The surface covered by this nanobody is a largely helical patch on a DUF2513 domain-containing protein from Bacillus, with a loop running between its helices. Every structure and outcome here is a computer prediction, and none comes from an experiment.

Target sequence: MELKPEIVRDILLTIEATKPRNKILKLSDLHRFAVSKQYILDDVLYTVEKLVEAEFIKADLDKIEVGQMTYNGHMFLETIKDRNVWEKTKAVVSKVEGVSLSILTDVASSILKSYLIKE

Starting nanobody: QVQLQESGGGLVQAGGSLRLSCAASGTNLRIISWGWYRQAPGKEREFVAAISRSGTALYADSVKGRFTISRDNAKNTVYLQMNSLKPEDTAVYYCAVSIRRAGTNRADYYWGQGTQVTVSS

A model of the two together, with the target as the first chain:
Amino acid sequence: MELKPEIVRDILLTIEATKPRNKILKLSDLHRFAVSKQYILDDVLYTVEKLVEAEFIKADLDKIEVGQMTYNGHMFLETIKDRNVWEKTKAVVSKVEGVSLSILTDVASSILKSYLIKE
Amino acid sequence: QVQLQESGGGLVQAGGSLRLSCAASGTNLRIISWGWYRQAPGKEREFVAAISRSGTALYADSVKGRFTISRDNAKNTVYLQMNSLKPEDTAVYYCAVSIRRAGTNRADYYWGQGTQVTVSS
């Protein structure tokens, strides 16, 4: 099972959009997300597991209850919210099979820095 | 195109059991997962259970330990065994399938017409 970068971003955006901040996304919410985005549910659940391992989100994996983004999760999402940064990040990581979340993060940060420094 | 037909609903006393079936028909079926949802009057449709291509089953907390999802790939059929039924399980039960969109990591979702389950006290 491979990490899908587009699912990473969409999950984080969905968590950010959940109001209030203490709202818990349950398995039914993740299934609804998969249906609406036409993602495969197993890819969505795998992505949640990796986001928890990376400490980008808090979740109870036994109950499949997704809580809040961590500070690191917020910082990463802010980096990839910019569509130009995100599209270039995806283009770079598509050259490698089986990208990790750490590589995705490092590439996104590098691209954002390149935009800021060019001025 | 996929058509889904649920069956096995009905009226049952609290504590009883029912087994729902859902058969898929159509051409070139490449089903990757099956799901069951339910909708009670005045409520949103809610997830009940799903079973993946690998056979991994997932359940909503409200039904864990009481409901069992299973599939028969040869018959393109999914089942929901519902035990220890409670009045709050009363709803229209819908089956759903996901089918891989060829050449992509995306899936199309299809829904059945629903079957009524009524649990009396």

Residues are numbered sequentially along each chain, without an antibody numbering scheme. Substitutions are always in the nanobody, whose binding loops are CDR1, CDR2 and CDR3.

## Trial 1: positions 106 and 107

What happens with the CDR3 substitutions R106F and A107W? Predicted binding is sharply reduced. In the starting design, R106 hydrogen-bonds to the target's K37 backbone and lies against Q38 and Y39, while A107 pairs backbone to backbone with Q38. Phenylalanine cannot make arginine's side-chain bond, and tryptophan may crowd the loop, but the variant has no reliable pose to check.

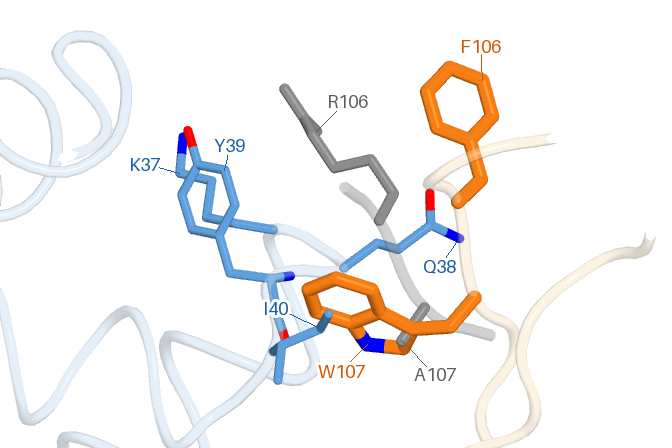
R106F and A107W overlaid on the earlier pose, with old side chains gray, new ones orange and target residues K37 to I40 blue. Here and below, any dashes link polar atoms that lie close in one sampled model; the text goes by what most predictions agree on, which may be fewer bonds.

## Trial 2: positions 106 and 109

How do R106D and Y109M fare in CDR3? The modelled interaction gets weaker. Y109 normally rests on the target's V35 and hydrogen-bonds to its Y39 backbone. Methionine lacks the hydroxyl, and aspartate reverses the charge at 106. Either could matter, since the new pose is uncertain.

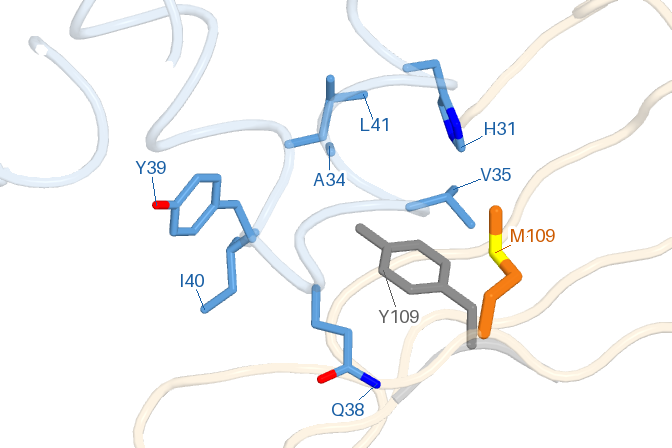
Y109M overlaid on the earlier pose near target residues V35 and Y39.

## Trial 3: positions 52 and 58

What do S52V and L58F do in CDR2? Predicted binding is essentially unchanged. Valine sits against the target's D42, which serine only grazed, and phenylalanine extends leucine's contacts with L27 and L45 to L41 and I64. Extra contact brings no evident benefit, so the starting design stays.

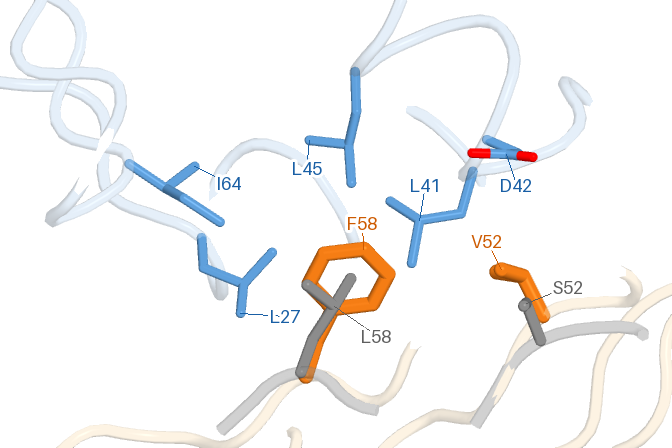
S52V and L58F with target residues L27, L41, D42, L45 and I64.

## Trial 4: positions 52, 54 and 105

What follows from S52T and S54D in CDR2, with N105Y in CDR3? Together they are predicted to boost binding. Asparagine met only the target's K4, whereas the tyrosine ring also reaches I7 and Y39. T52 settles against D42, and the nanobody's R53 gains a backbone hydrogen bond to that residue. These gains plausibly outweigh placing the negative D54 near the negative D42. All three substitutions carry forward.

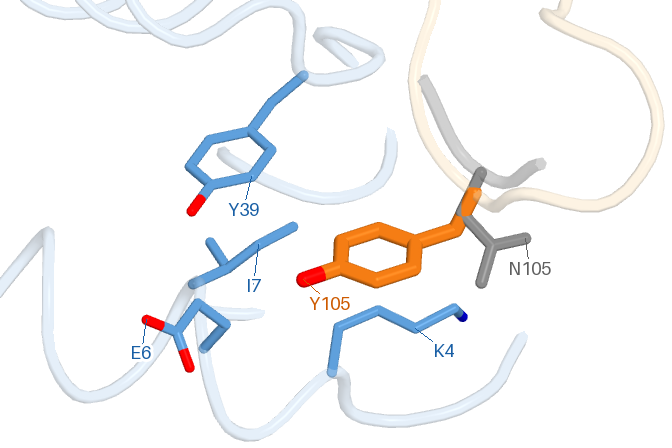
N105Y among target residues K4, E6, I7 and Y39.

## Trial 5: positions 31 and 32

Where do I31P and I32E, in CDR1, lead? Predicted binding is improved, and both are kept. Position 31 has no lasting target contact before or after, and glutamate lies against the target's I40 as isoleucine did. Elsewhere, the nanobody's R100 now meets I40 and its D108 hydrogen-bonds to Q38. The effect may be indirect, perhaps through proline restricting the loop's shape.

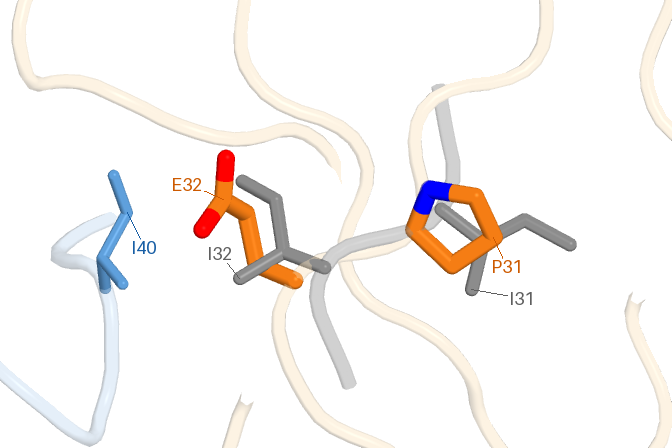
I31P and I32E with target residue I40.

## Trial 6: positions 105 and 107

What comes of Y105F and A107Y in CDR3? The modelled interaction gets stronger, making this the best design so far. F105 adds the target's E6 to tyrosine's contacts. Y107 preserves the backbone pairing with Q38 and covers Y39 and I40, a nonpolar surface that suits a ring.

The nanobody's R53 also gains a salt bridge to D43, its D54 backbone bonds to D42, and S33 meets I40. The contacts from E32, R100 and D108 disappear, so the gain seems to involve a wider rearrangement.

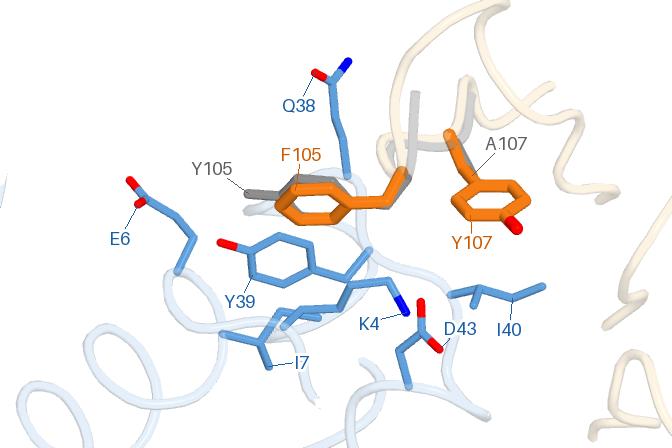
Y105F and A107Y with target residues including K4, E6, I7, Y39 and I40.

## Trial 7: positions 29 and 105

What is the effect of L29S in CDR1 with F105Y in CDR3? Predicted binding stays about level, and neither is kept. Position 29 has no steady hold on the target either way, while tyrosine gives up E6 but retains K4, I7 and Y39. The two rings look interchangeable, which suggests that A107Y drove the previous gain.

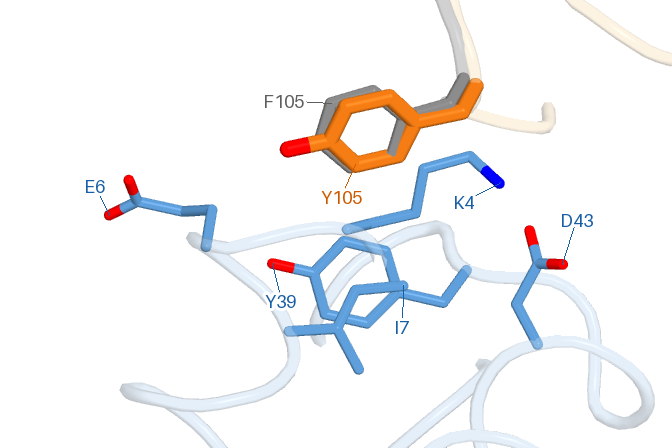
F105Y beside target residues K4, E6, I7 and Y39.

## Trial 8: positions 52, 54 and 105

What if T52S, D54S and F105N restore the starting residues? This is predicted to diminish binding. N105 reaches only the target's K4, S52 scarcely meets D42, and the bonds from R53 and position 54 to D42 and D43 vanish. Contacts gained by the nanobody's E32 and L58 apparently cannot compensate. The three positions matter as a group, though their shares remain unknown.

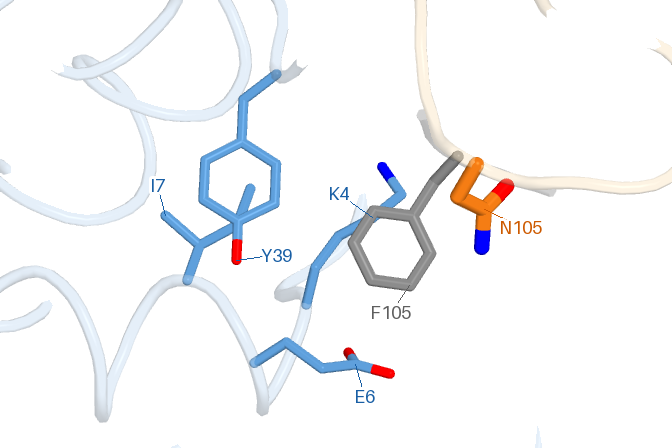
F105N beside target residues K4, E6, I7 and Y39.

## Trial 9: positions 28 and 105

How does the design respond to N28T in CDR1 with F105Y? The modelled interaction hardly changes, so the best design so far stands. Neither residue at 28 engages the target steadily, and Y105 again covers K4, I7 and Y39. The contact with E6 seems dispensable.

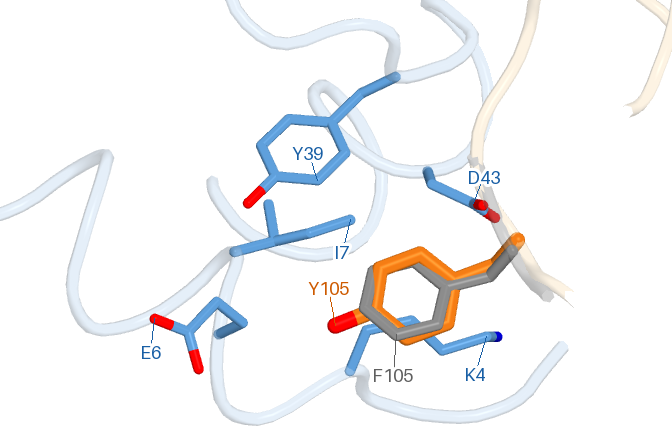
F105Y with target residues K4, E6, I7, Y39 and D43.

## Trial 10: positions 52 and 53

What do the CDR2 substitutions T52V and R53Y bring? Predicted binding falls steeply. R53 had lain against the target's I40 and D42 and formed a salt bridge with D43, which uncharged tyrosine cannot make. No dependable pose emerges, but valine was tolerated at 52 in trial 3, so losing arginine is the likelier cause.

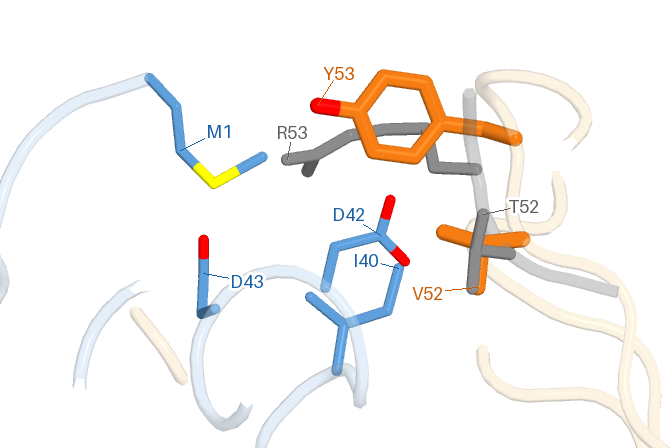
T52V and R53Y overlaid on the earlier pose near target residues I40, D42 and D43.

## Trial 11: positions 101 and 106

What happens when CDR3 takes R101E and R106N? The modelled interaction gets much weaker. R101 had hydrogen-bonded to the target's Q38, and R106 to the K37 backbone. Shorter side chains without positive charge may fail to replace those bonds, although the unresolved pose leaves this unconfirmed.

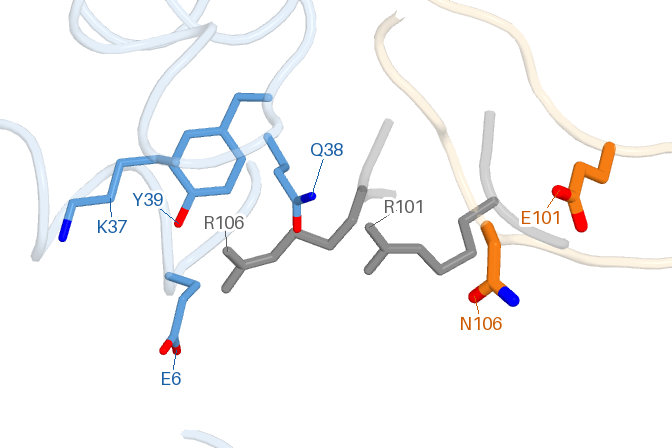
R101E and R106N overlaid on the earlier pose near target residues K37, Q38 and Y39.

## Trial 12: positions 58 and 101

How does L58F in CDR2 fare with R101T in CDR3? Predicted binding is greatly reduced. F58 spreads from the target's L27 to L41, L45 and I64, but T101 loses the bond to Q38. The nanobody's Y107 and D108 gain bonds to Q38, while R53 loses its bonds to D42 and D43. Since L58F was tolerated in trial 3, suspicion falls on R101T.

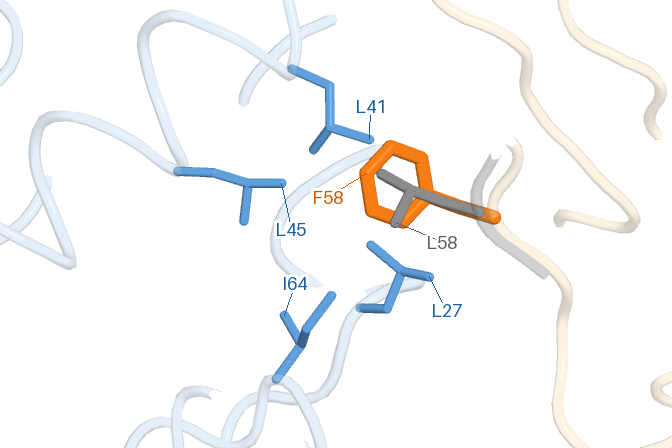
L58F among target residues L27, L41, L45 and I64.

## Trial 13: positions 29 and 106

What results from L29S in CDR1 and R106I in CDR3? The pair is predicted to diminish binding severely. Position 29 still makes no steady contact. I106 leaves the target's K37, Q38 and Y39 and merely brushes E49, and R101 lets go of Q38. This suggests that CDR3 has slipped from its site.

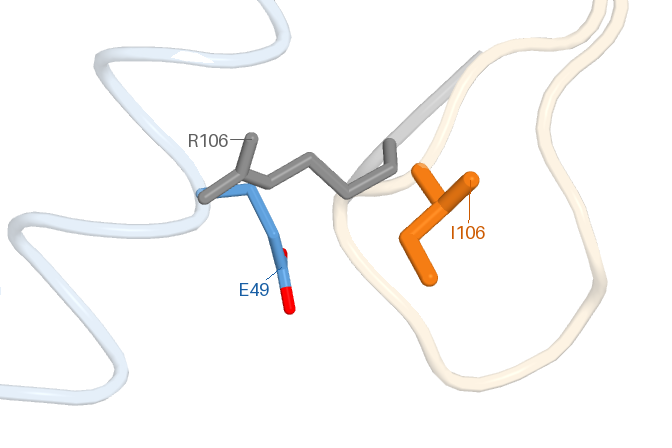
R106I near target residue E49, with the earlier nanobody overlaid on the new pose.

## Trial 14: positions 52 and 53

What about T52N with R53Y in CDR2? The modelled interaction gets far weaker. T52 had rested on the target's D42, and the variant cannot be placed with confidence. Two different partners at 52 now give the same outcome with R53Y, supporting the inference that the salt bridge to D43 matters.

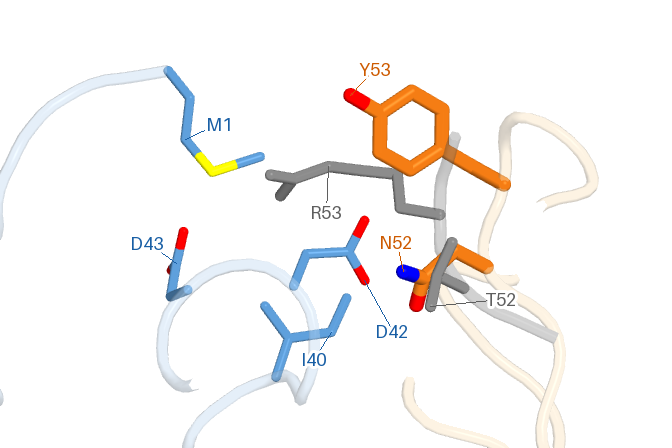
T52N and R53Y overlaid on the earlier pose near target residues I40, D42 and D43.

## Trial 15: positions 28, 105 and 106

What does N28T in CDR1 do alongside F105Y and R106I in CDR3? Predicted binding is about unchanged, and none is adopted. Position 28 still lacks steady contact, and Y105 covers the target's K4, I7 and Y39. This time I106 stays against Q38 and Y39, though without the bond to K37. R101 loses its bond to Q38 as Y107 and D108 gain theirs. Arginine at 106 is thus replaceable in some settings, but the contacts do not explain why isoleucine stays put here and not in trial 13.

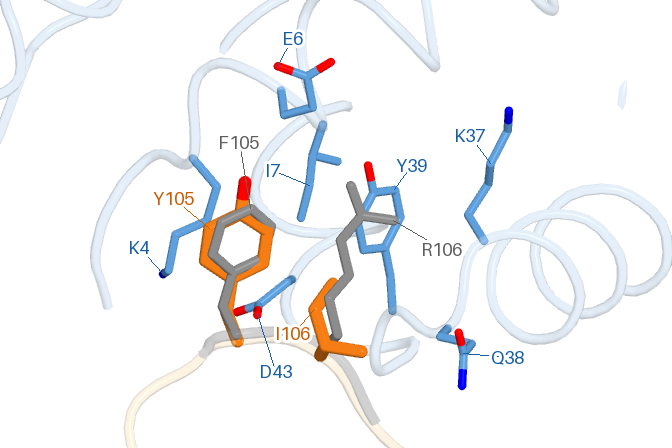
F105Y and R106I with target residues including K4, I7, K37, Q38 and Y39.

## Trial 16: positions 58, 105 and 109

What follows from L58K in CDR2 with F105Q and Y109F in CDR3? Predicted binding drops heavily. Lysine brings charge to a position that rested on the target's nonpolar L27, glutamine removes the ring that covered I7 and Y39, and phenylalanine lacks the hydroxyl that presumably bonded to the Y39 backbone. Without a trustworthy pose, these explanations cannot be separated.

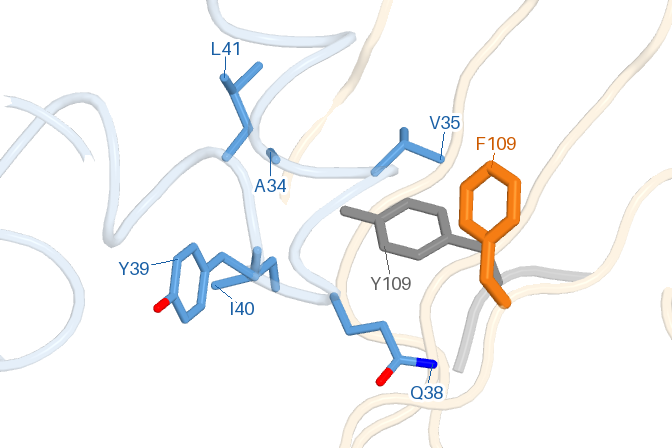
Y109F overlaid on the earlier pose near target residues V35 and Y39.

## The design and its target

The best design overall comes from trial 6 and carries I31P, I32E, S52T, S54D, N105F and A107Y. Its interface is confidently modelled, and its predicted binding is far stronger than at the start.

Final nanobody: QVQLQESGGGLVQAGGSLRLSCAASGTNLRPESWGWYRQAPGKEREFVAAITRDGTALYADSVKGRFTISRDNAKNTVYLQMNSLKPEDTAVYYCAVSIRRAGTFRYDYYWGQGTQVTVSS

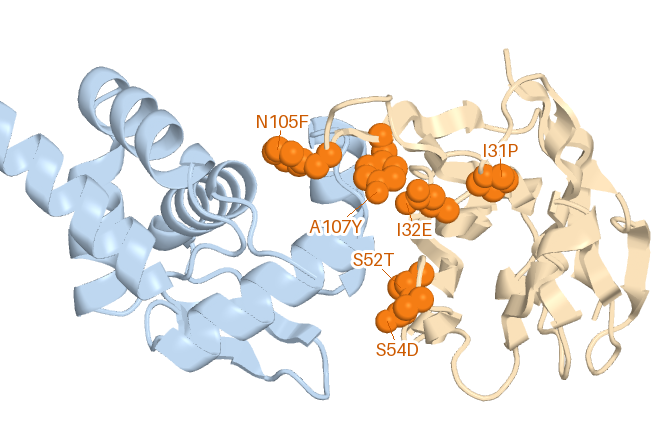
The final complex, with the target pale blue, the nanobody pale orange and side chains that differ from the start as orange spheres.

The predictions favor a binder that grips the target from K37 to D43. In CDR3, that means phenylalanine or tyrosine at 105 over K4, I7 and Y39, tyrosine at 107 over Y39 and I40, and tyrosine at 109 bonding to the Y39 backbone. Arginine is favored at 101 for Q38 and is the safest choice at 106.

In CDR2, the predictions favor R53 facing D43, flanked by T52 and D54 at D42, and a nonpolar residue at 58 against L27. The CDR1 pair P31 and E32 appears to help indirectly. The framework's Y37 and F47 cover the target's H31 and its surroundings, but are never varied.

Most substitutions were tried only in combination, so the cautions are inferences: avoid removing the arginines at 53 and 101, the ring at 105 or the hydroxyl at 109, and do not expect extra bulk at 58 to improve predicted binding.